# Tuning a minibinder against a Halomonas DUF302 protein

The target is a DUF302 domain-containing protein from Halomonas sp., and the sequence here may be just one domain of it. Its binding site comprises an exposed strand, the neighboring helices and the end of the chain. Every structure and every effect on binding described below comes from computation, not measurement.

Target sequence: MSWLLEALREAVEAEGMFIVTEAGPTEAAANRGVVIPGNRVIGVFRNDYAVEILRLSVPAMVEAPIRFYVTENEDGSATPSWKTPSHVLAPYLEEGGDALAEIGHELDAVFDAIAHRAVERID

Starting minibinder, 69 residues: SLSDAELAASRERFVANILGPAESRFRIRSVRFEGDRWRKRLRHRRTGRRLNIVKEELPGGPGSDTRPR

Backbone model:
Amino acid sequence: MSWLLEALREAVEAEGMFIVTEAGPTEAAANRGVVIPGNRVIGVFRNDYAVEILRLSVPAMVEAPIRFYVTENEDGSATPSWKTPSHVLAPYLEEGGDALAEIGHELDAVFDAIAHRAVERID
Amino acid sequence: SLSDAELAASRERFVANILGPAESRFRIRSVRFEGDRWRKRLRHRRTGRRLNIVKEELPGGPGSDTRPR
């Protein structure tokens, strides 16, 4: 799964976004003698989107950074997964209105592009 | 908000990206739409690496009444 993490990190940056958080229990668990499959959360962010969201719904910012999730399966396959930004922001649309929905859809396309670029980088 | 037609078109694009630049390098094993989860399973033709792309879409598109009840 390191090959997927590498491709994903490069794809985030190539699409003009930033990784602001990475976290996962696998290494910390191993340091305690507990072995689990690879598991990592990748937080994707860009300040201009964050400021636009804040102007529309401060509570929506609790969802930032919006994340890719990378897991390792028992059969050796790797899984990048994500909730779409429009899905993530949906609970806040009564407050944020159509403008927040549009930001969600813009970010949906960005996340799609990141995922497809990551696949293109995998050997 | 996506209409039903726009949601169908988005799903078609998710399937059609099977035919994008990565097509020559990956064998597509399956594409599944399991409620709000869209799953594409790929295998790299040279390395044999297996990839399970999972996207969780807003159910029925924006404005759909498919949220948990």
């Amino acid at each position: 799964m390191s090959w997927l993490l590498e491709a994903l990190r490069e794809a985030v940056e190539a699409e003009g976004m930033f990784i602001v958080t990475e976290a996962g229990p696998t290494e910390a668990a191993a340091n305690r003698g507990v072995v689990i499959p690879g598991n990592r959360v990748i937080g994707v962010f860009r300040n201009d989107y964050a400021v636009e969201i804040l102007r529309l719904s401060v509570p929506a910012m609790v969802e930032a950074p919006i994340r890719f999730y990378v897991t390792e399966n028992e059969d050796g396959s790797a899984t990048p997964s994500w909730k779409t930004p429009s899905h993530v922001l949906a609970p806040y649309l009564e407050e944020g209105g159509d403008a927040l929905a549009e930001i969600g859809h813009e970010l949906d396309a960005v996340f799609d592009a990141i995922a497809h670029r990551a696949v293109e980088r995998i050997d | 908000s996506l209409s039903d037609a726009e949601l169908a078109a988005s799903r078609e694009r998710f399937v059609a990206n099977i035919l994008g630049p990565a097509e020559s390098r990956f064998r597509i094993r399956s594409v599944r739409f399991e409620g709000d989860r869209w799953r594409k399973r790929l295998r790299h033709r040279r390395t044999g690496r297996r990839l399970n792309i999972v996207k969780e879409e807003l159910p029925g598109g924006p404005g759909s009444d498919t949220r948990p009840r």

In the starting model, the binder's third strand pairs backbone to backbone with target A78, P80, W82 and T84. Its first helix lies against target E120, and nearby loops meet target D123. Each round makes one or more substitutions in the current lead, the best design so far.

## The third strand and its neighbors

Round 1 combines N17Y and A22Q in the first helix with L51F and I53A in the third strand, and ranks far lower than the starting design. Originally, binder L51 nestles among target W3, L4, V119 and I122, and binder I53 rests on target W82. In the helix, N17 grazes target H116 and A22 meets target E120.

The variant cannot be placed reliably on the target, so its contacts are unknown. Phenylalanine may crowd the hydrophobic patch while alanine leaves W82 uncovered, but neither effect is isolated.

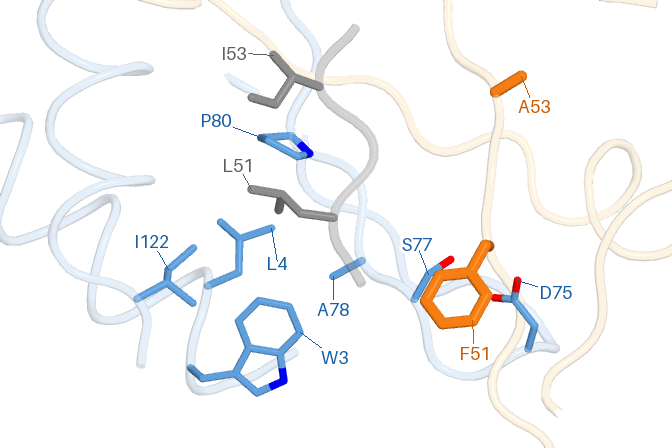
L51F and I53A are overlaid on the earlier pose near target W3, L4, P80 and I122, with old side chains gray, new ones orange and target residues blue. The close-ups each come from a single predicted structure, whose polar contacts are dashed; only those that persist from model to model count as bonds in the text.

Round 2 brings L2N, L51H, E56S and L58I, a set predicted to be very harmful. Binder L2 has no lasting target contact to lose, whereas E56 lies against target K83 and H87, and loop residue L58 against target H87 and A90. Again no dependable bound arrangement emerges. A polar histidine in the hydrophobic surroundings of L51 is a plausible cause, though the other substitutions may contribute.

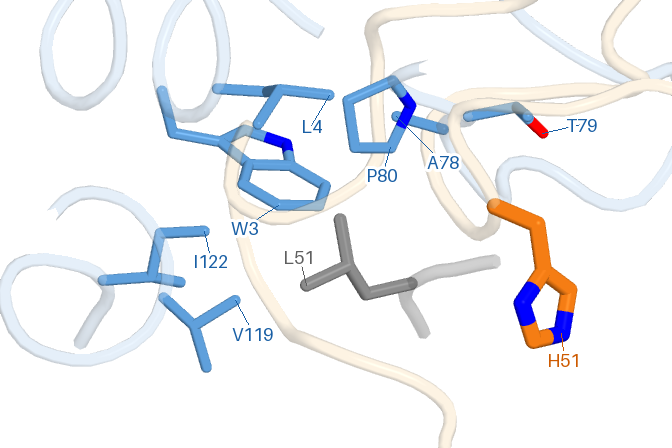
L51H is superimposed on the earlier pose among target W3, L4, P80, V119 and I122.

Round 3 makes E56T alone, which ranks higher and becomes the current lead. At this end of the strand, threonine keeps the backbone hydrogen bonds to target W82 and T84 and the packing against K83, but gives up glutamate's contacts with H87. Binder P59 now meets H87, and binder E57 hydrogen-bonds to target T84. At target D123, a hydrogen bond from binder R46 replaces those from T47 and R49. Threonine's branched side chain favors strands, which may help in this particular design.

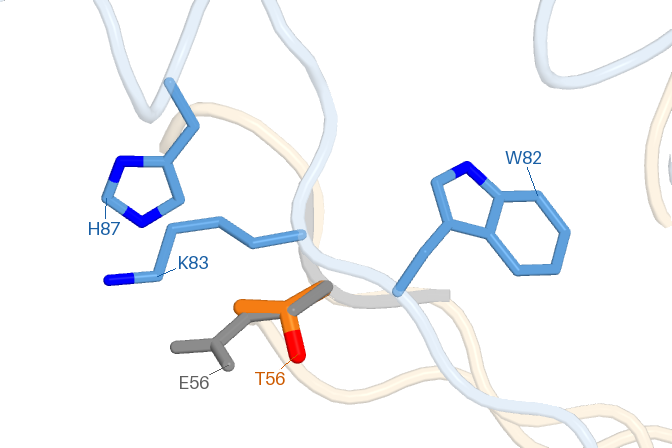
E56T appears beside target W82, K83 and H87.

## The supporting strands and the first helix

Round 4 pairs V31I with K40A and is predicted to be very helpful, so both join E56T in the current lead. These positions, in the first and second strands, make no persistent target contact before or after. The gains appear in the helix, where binder I18 settles against target W82 and D112, and the backbone of L19 hydrogen-bonds to target H116. Binder R46 and R50 lose some contacts. The substitutions may adjust how the binder's fold presents its helix, but their shares cannot be separated.

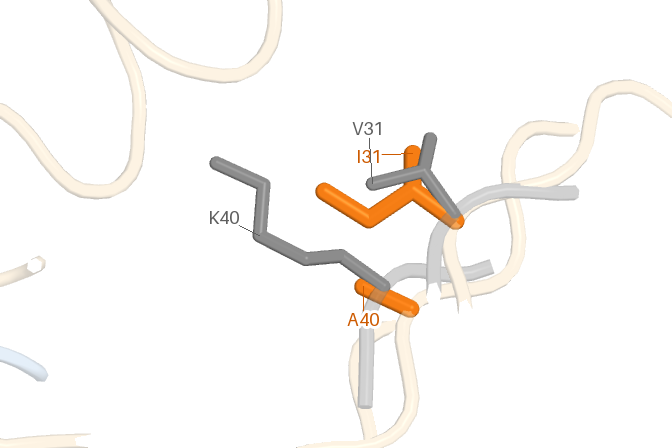
V31I and K40A are shown with no target residue near enough to draw.

With N17S, L19S, R25K and V54E, round 5 ranks lower. Binder S17 draws closer to target D112 and H116, S19 loses the hydrogen bond to H116, and K25 forms a salt bridge with target D123. Binder E54 preserves valine's strand pairing and its contact with target T79 and S81. Meanwhile, binder I18 comes away from target W82, D112 and A115. That loss may outweigh the new contacts, although it cannot be traced to one substitution.

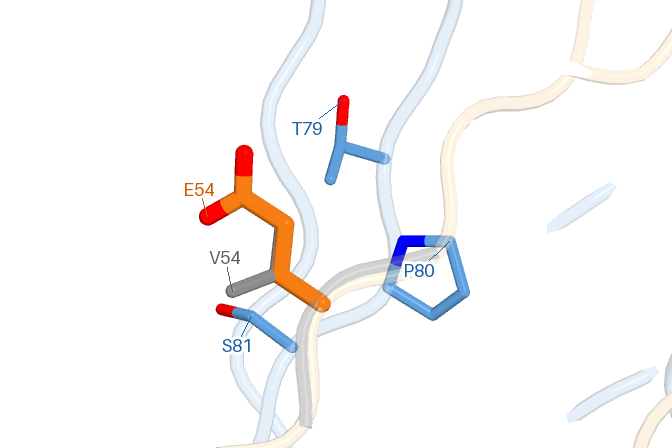
V54E lies alongside target T79, P80 and S81.

## The two ends of the paired strand

Round 6 tests L58R, which is predicted to be harmless but brings no gain, leaving the current lead in place. In the loop after the third strand, leucine touches target S86 and H87, while arginine retains only H87. Arginine's long aliphatic stem can probably stand in for leucine here.

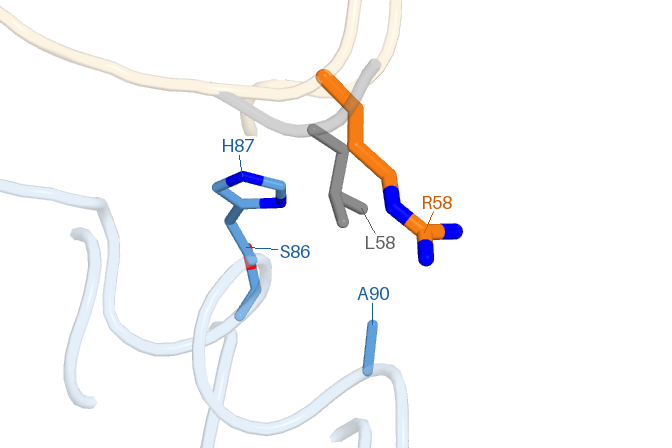
L58R is shown near target S86, H87 and A90.

R49Q, in round 7, is predicted to be harmful. At the start of the third strand, arginine lies against target W3 and hydrogen-bonds to the backbone of target D123. Glutamine keeps only the W3 contact, and binder T47 also lets go of D123, although binder R46 gains a hydrogen bond there. A shorter, neutral side chain seems less suited to this acidic end of the target.

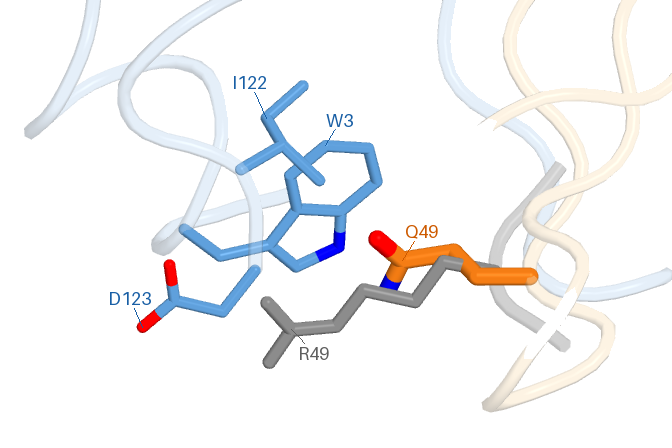
R49Q is drawn with target W3, I122 and D123.

Round 8 joins R49V to R67N and ranks far lower. Valine likewise touches target W3 without reaching D123, and binder T47 again loses its hold. In the binder's tail, R67 had formed a salt bridge with target D98 and touched A101, and asparagine does neither. Removing positive charge at both sites may explain the large drop, but neither substitution is tested alone.

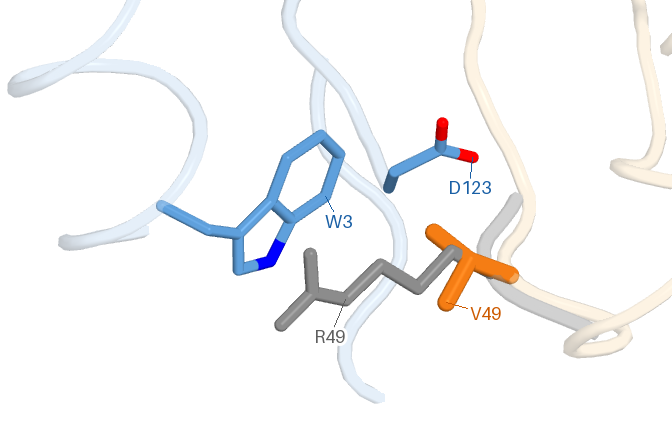
R49V appears with target W3 and D123.

In round 9, L58R with G60A ranks about level with the current lead and is not kept. Binder R58 only brushes target H87, where leucine had rested on both S86 and H87. Loop position 60 stays clear of the target as glycine or alanine. Close packing by this part of the loop appears to matter little.

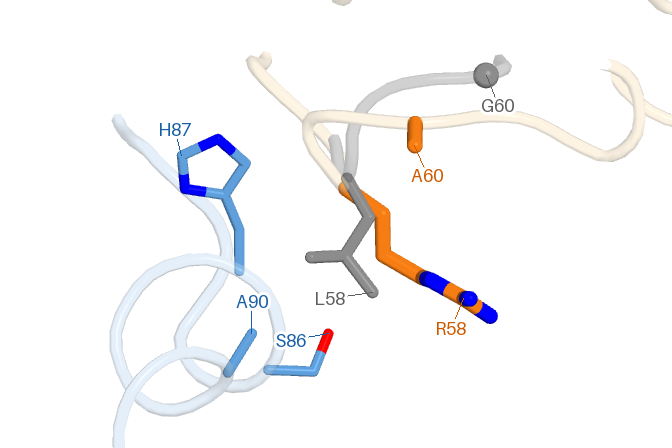
L58R and G60A are shown with target S86, H87 and A90.

Round 10 tries R49F, and the design ranks lower. The ring contacts target W3 and A78 but cannot donate arginine's hydrogen bond to D123. Contacts along the binder's helix also shift, with both gains and losses. Glutamine, valine and phenylalanine all preserve contact with W3, so their common shortcoming is probably the lack of a long, positively charged side chain near D123.

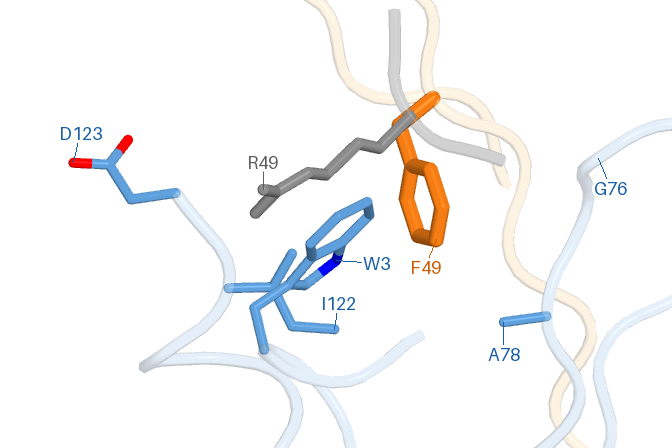
R49F sits among target W3, A78, I122 and D123.

## Loops, strand and helix across the interface

Round 11 introduces D36N, with an essentially neutral predicted effect, and the current lead stands. This loop position only skims target H87 as either aspartate or asparagine, so its charge seems unimportant. Binder T56 loses its packing against target K83 at no evident cost.

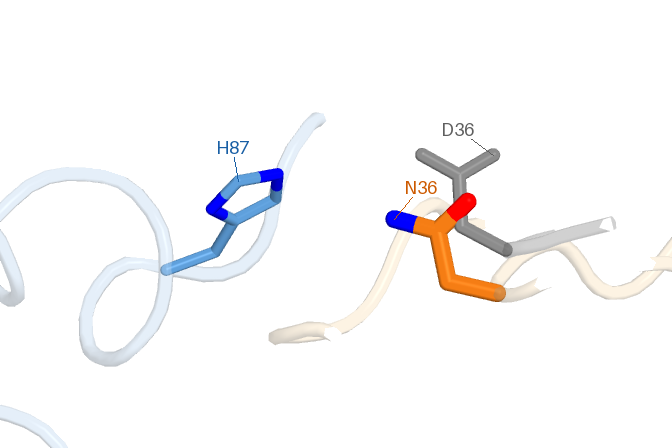
D36N is shown near target H87.

T47R, N52T, T56S and E57Y make up round 12, which ranks about the same and is not carried forward. Binder R47 still touches target D123 but loses threonine's hydrogen bond. Binder T52 gives up a hydrogen bond to target T79, while Y57 makes closer contact with target T84 and H87. Both T52 and S56 preserve the backbone pairing, which may be why the set is tolerated.

Binder R49 also loses its hydrogen bond to D123 here. That bond alone is therefore unlikely to explain the preference for arginine, and charge may count too.

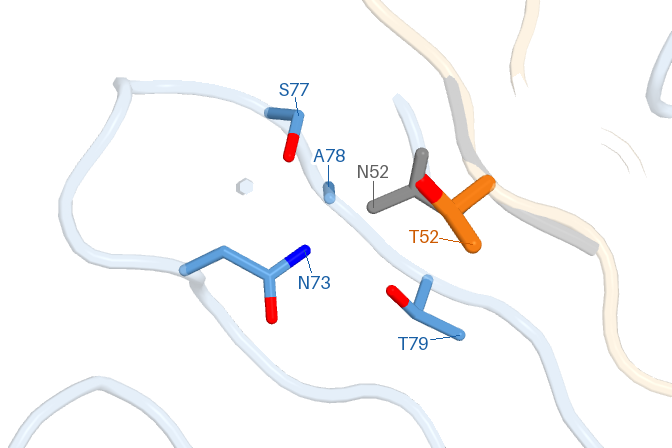
N52T is drawn beside target N73, S77, A78 and T79.

Round 13 applies G20R, A22Q, I53L and R69Q, together predicted to be harmless without improving on the current lead. In the helix, Q22 adds hydrogen bonding to target H116 and packing against V119. Binder L53 keeps target W82 and also reaches V119, while R20 and Q69 make no sustained contact. However, binder I18 and L19 lose their backbone hydrogen bonds to H116, so gains and losses may cancel. A22Q is tolerated in this company, making it a less likely cause of the drop in round 1.

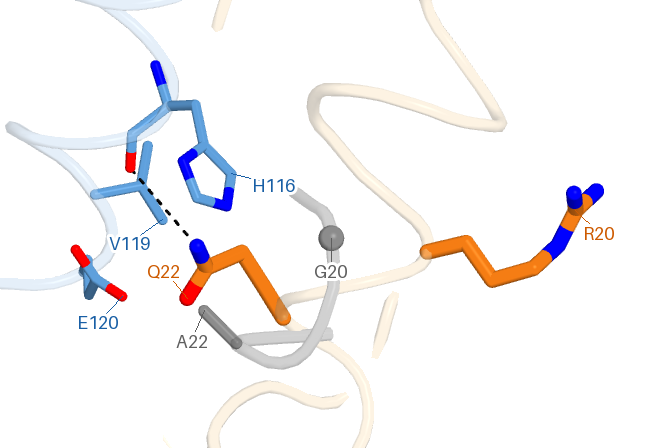
A22Q and G20R appear with target H116, V119 and E120.

Round 14 combines G20A, D36N, T56E and L58R, and ranks higher, so all four enter the current lead. Restored E56 again packs against and hydrogen-bonds to target H87, and binder R58 lies on target H87 and A90. Binder A20 has no stable target contact, and N36 remains at the fringe. The helix rearranges its contacts: N17 bonds to target D112 and P21 meets target H116, while I18 and L19 lose their bonds to H116.

D36N and L58R were each neutral alone, which points toward G20A, T56E or a joint effect. Alanine may steady the helix better than glycine. Since threonine outranked glutamate in round 3, any preference at position 56 may depend on the surrounding sequence.

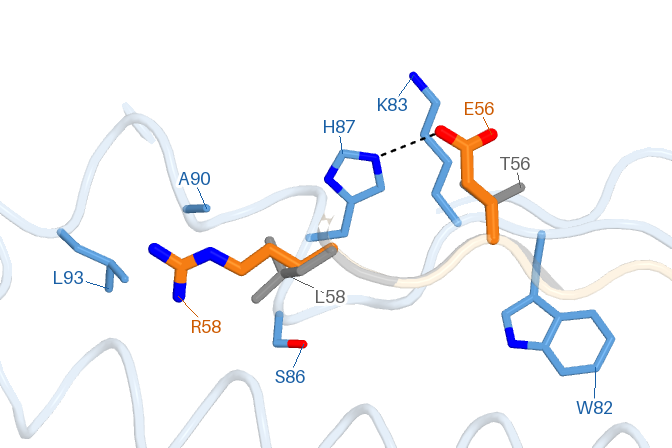
T56E and L58R are shown against target W82, K83, H87 and A90.

Round 15 makes the reversal R58L, and the ranking hardly moves, so arginine stays. Leucine keeps target H87 but not A90, and binder P59 gains contact with H87. This further suggests that arginine at position 58 does not account for the preceding gain.

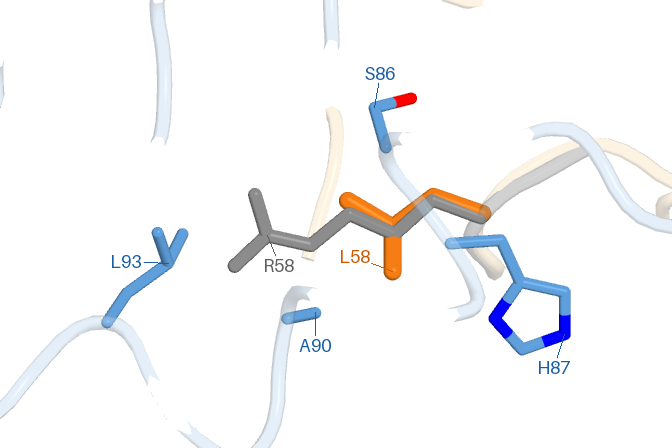
R58L is drawn near target S86, H87, A90 and L93.

## The first and third strands

R29L, the substitution in round 16, is predicted to make little difference and is not adopted. Neither side chain at this first-strand position engages the target consistently. Unlike the pair in round 4, it brings no evident change elsewhere in the interface.

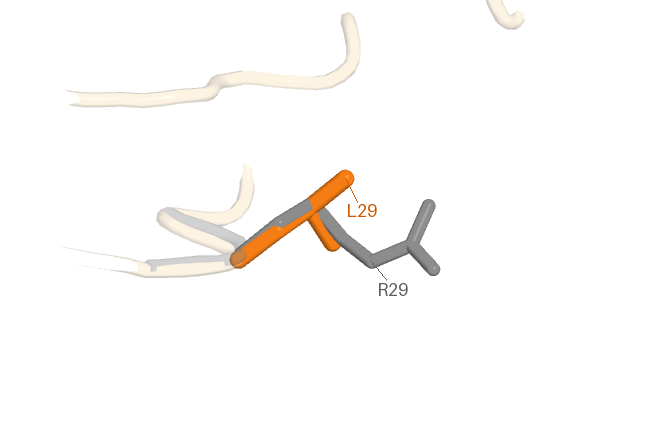
R29L is shown with no target residue within drawing range.

Round 17 couples L51E with N52W and ranks far lower, leaving the current lead unchanged. Beforehand, binder L51 is surrounded by target W3, L4, P80, V119 and I122, while N52 hydrogen-bonds to target S77 and T79 and pairs with A78. The variant has no trustworthy placement on the target. Burying a carboxylate in a hydrophobic patch is likely to be costly, and bulky tryptophan may disrupt the neighboring polar contacts, but the two effects are not separated.

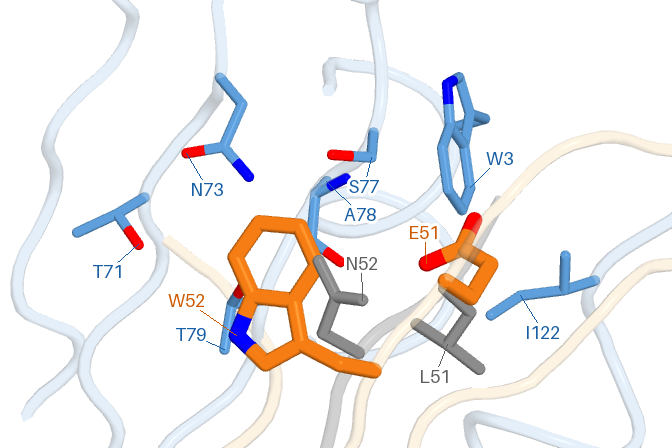
L51E and N52W are overlaid on the earlier pose near target W3, S77, T79 and I122.

## The resulting interface

The best design overall comes from round 14. It carries G20A, V31I, D36N, K40A and L58R, with position 56 back at its original glutamate. It ranks far higher than the start, and its interface is predicted with confidence.

Final sequence: SLSDAELAASRERFVANILAPAESRFRIRSIRFEGNRWRARLRHRRTGRRLNIVKEERPGGPGSDTRPR

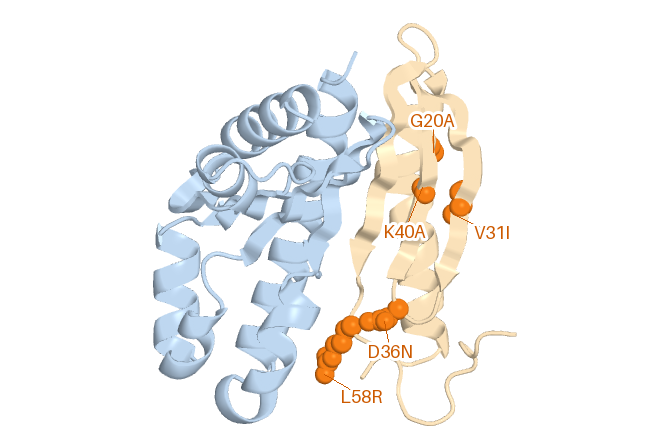
The whole final complex shows the target in pale blue and the binder in pale orange, with side chains that differ from the start as orange spheres.

The predictions favor a binder whose residues 50 to 56 pair with the target backbone from A78 to T84. Along that strand, they favor leucine at 51 for the hydrophobic patch around target W3, V119 and I122, and an aliphatic residue such as isoleucine or leucine at 53 against target W82. Arginine is preferred at 49, near target D123. The best model also matches acidic target residues with basic binder ones: R25 and R46 meet D123, R50 meets D75, and K55 meets D112.

Beyond the strand, the predictions favor keeping binder I18 against target W82 and D112, an arrangement that appears when I31 and A40 arrive together. Binder position 56 accommodates glutamate or threonine depending on context, and positions 29, 36 and 58 tolerate the alternatives tested singly. The changes to avoid are neutral replacements for binder R49 and aromatic, polar or charged replacements for binder L51. Every design that alters L51 ranks far lower, although each also carries other substitutions.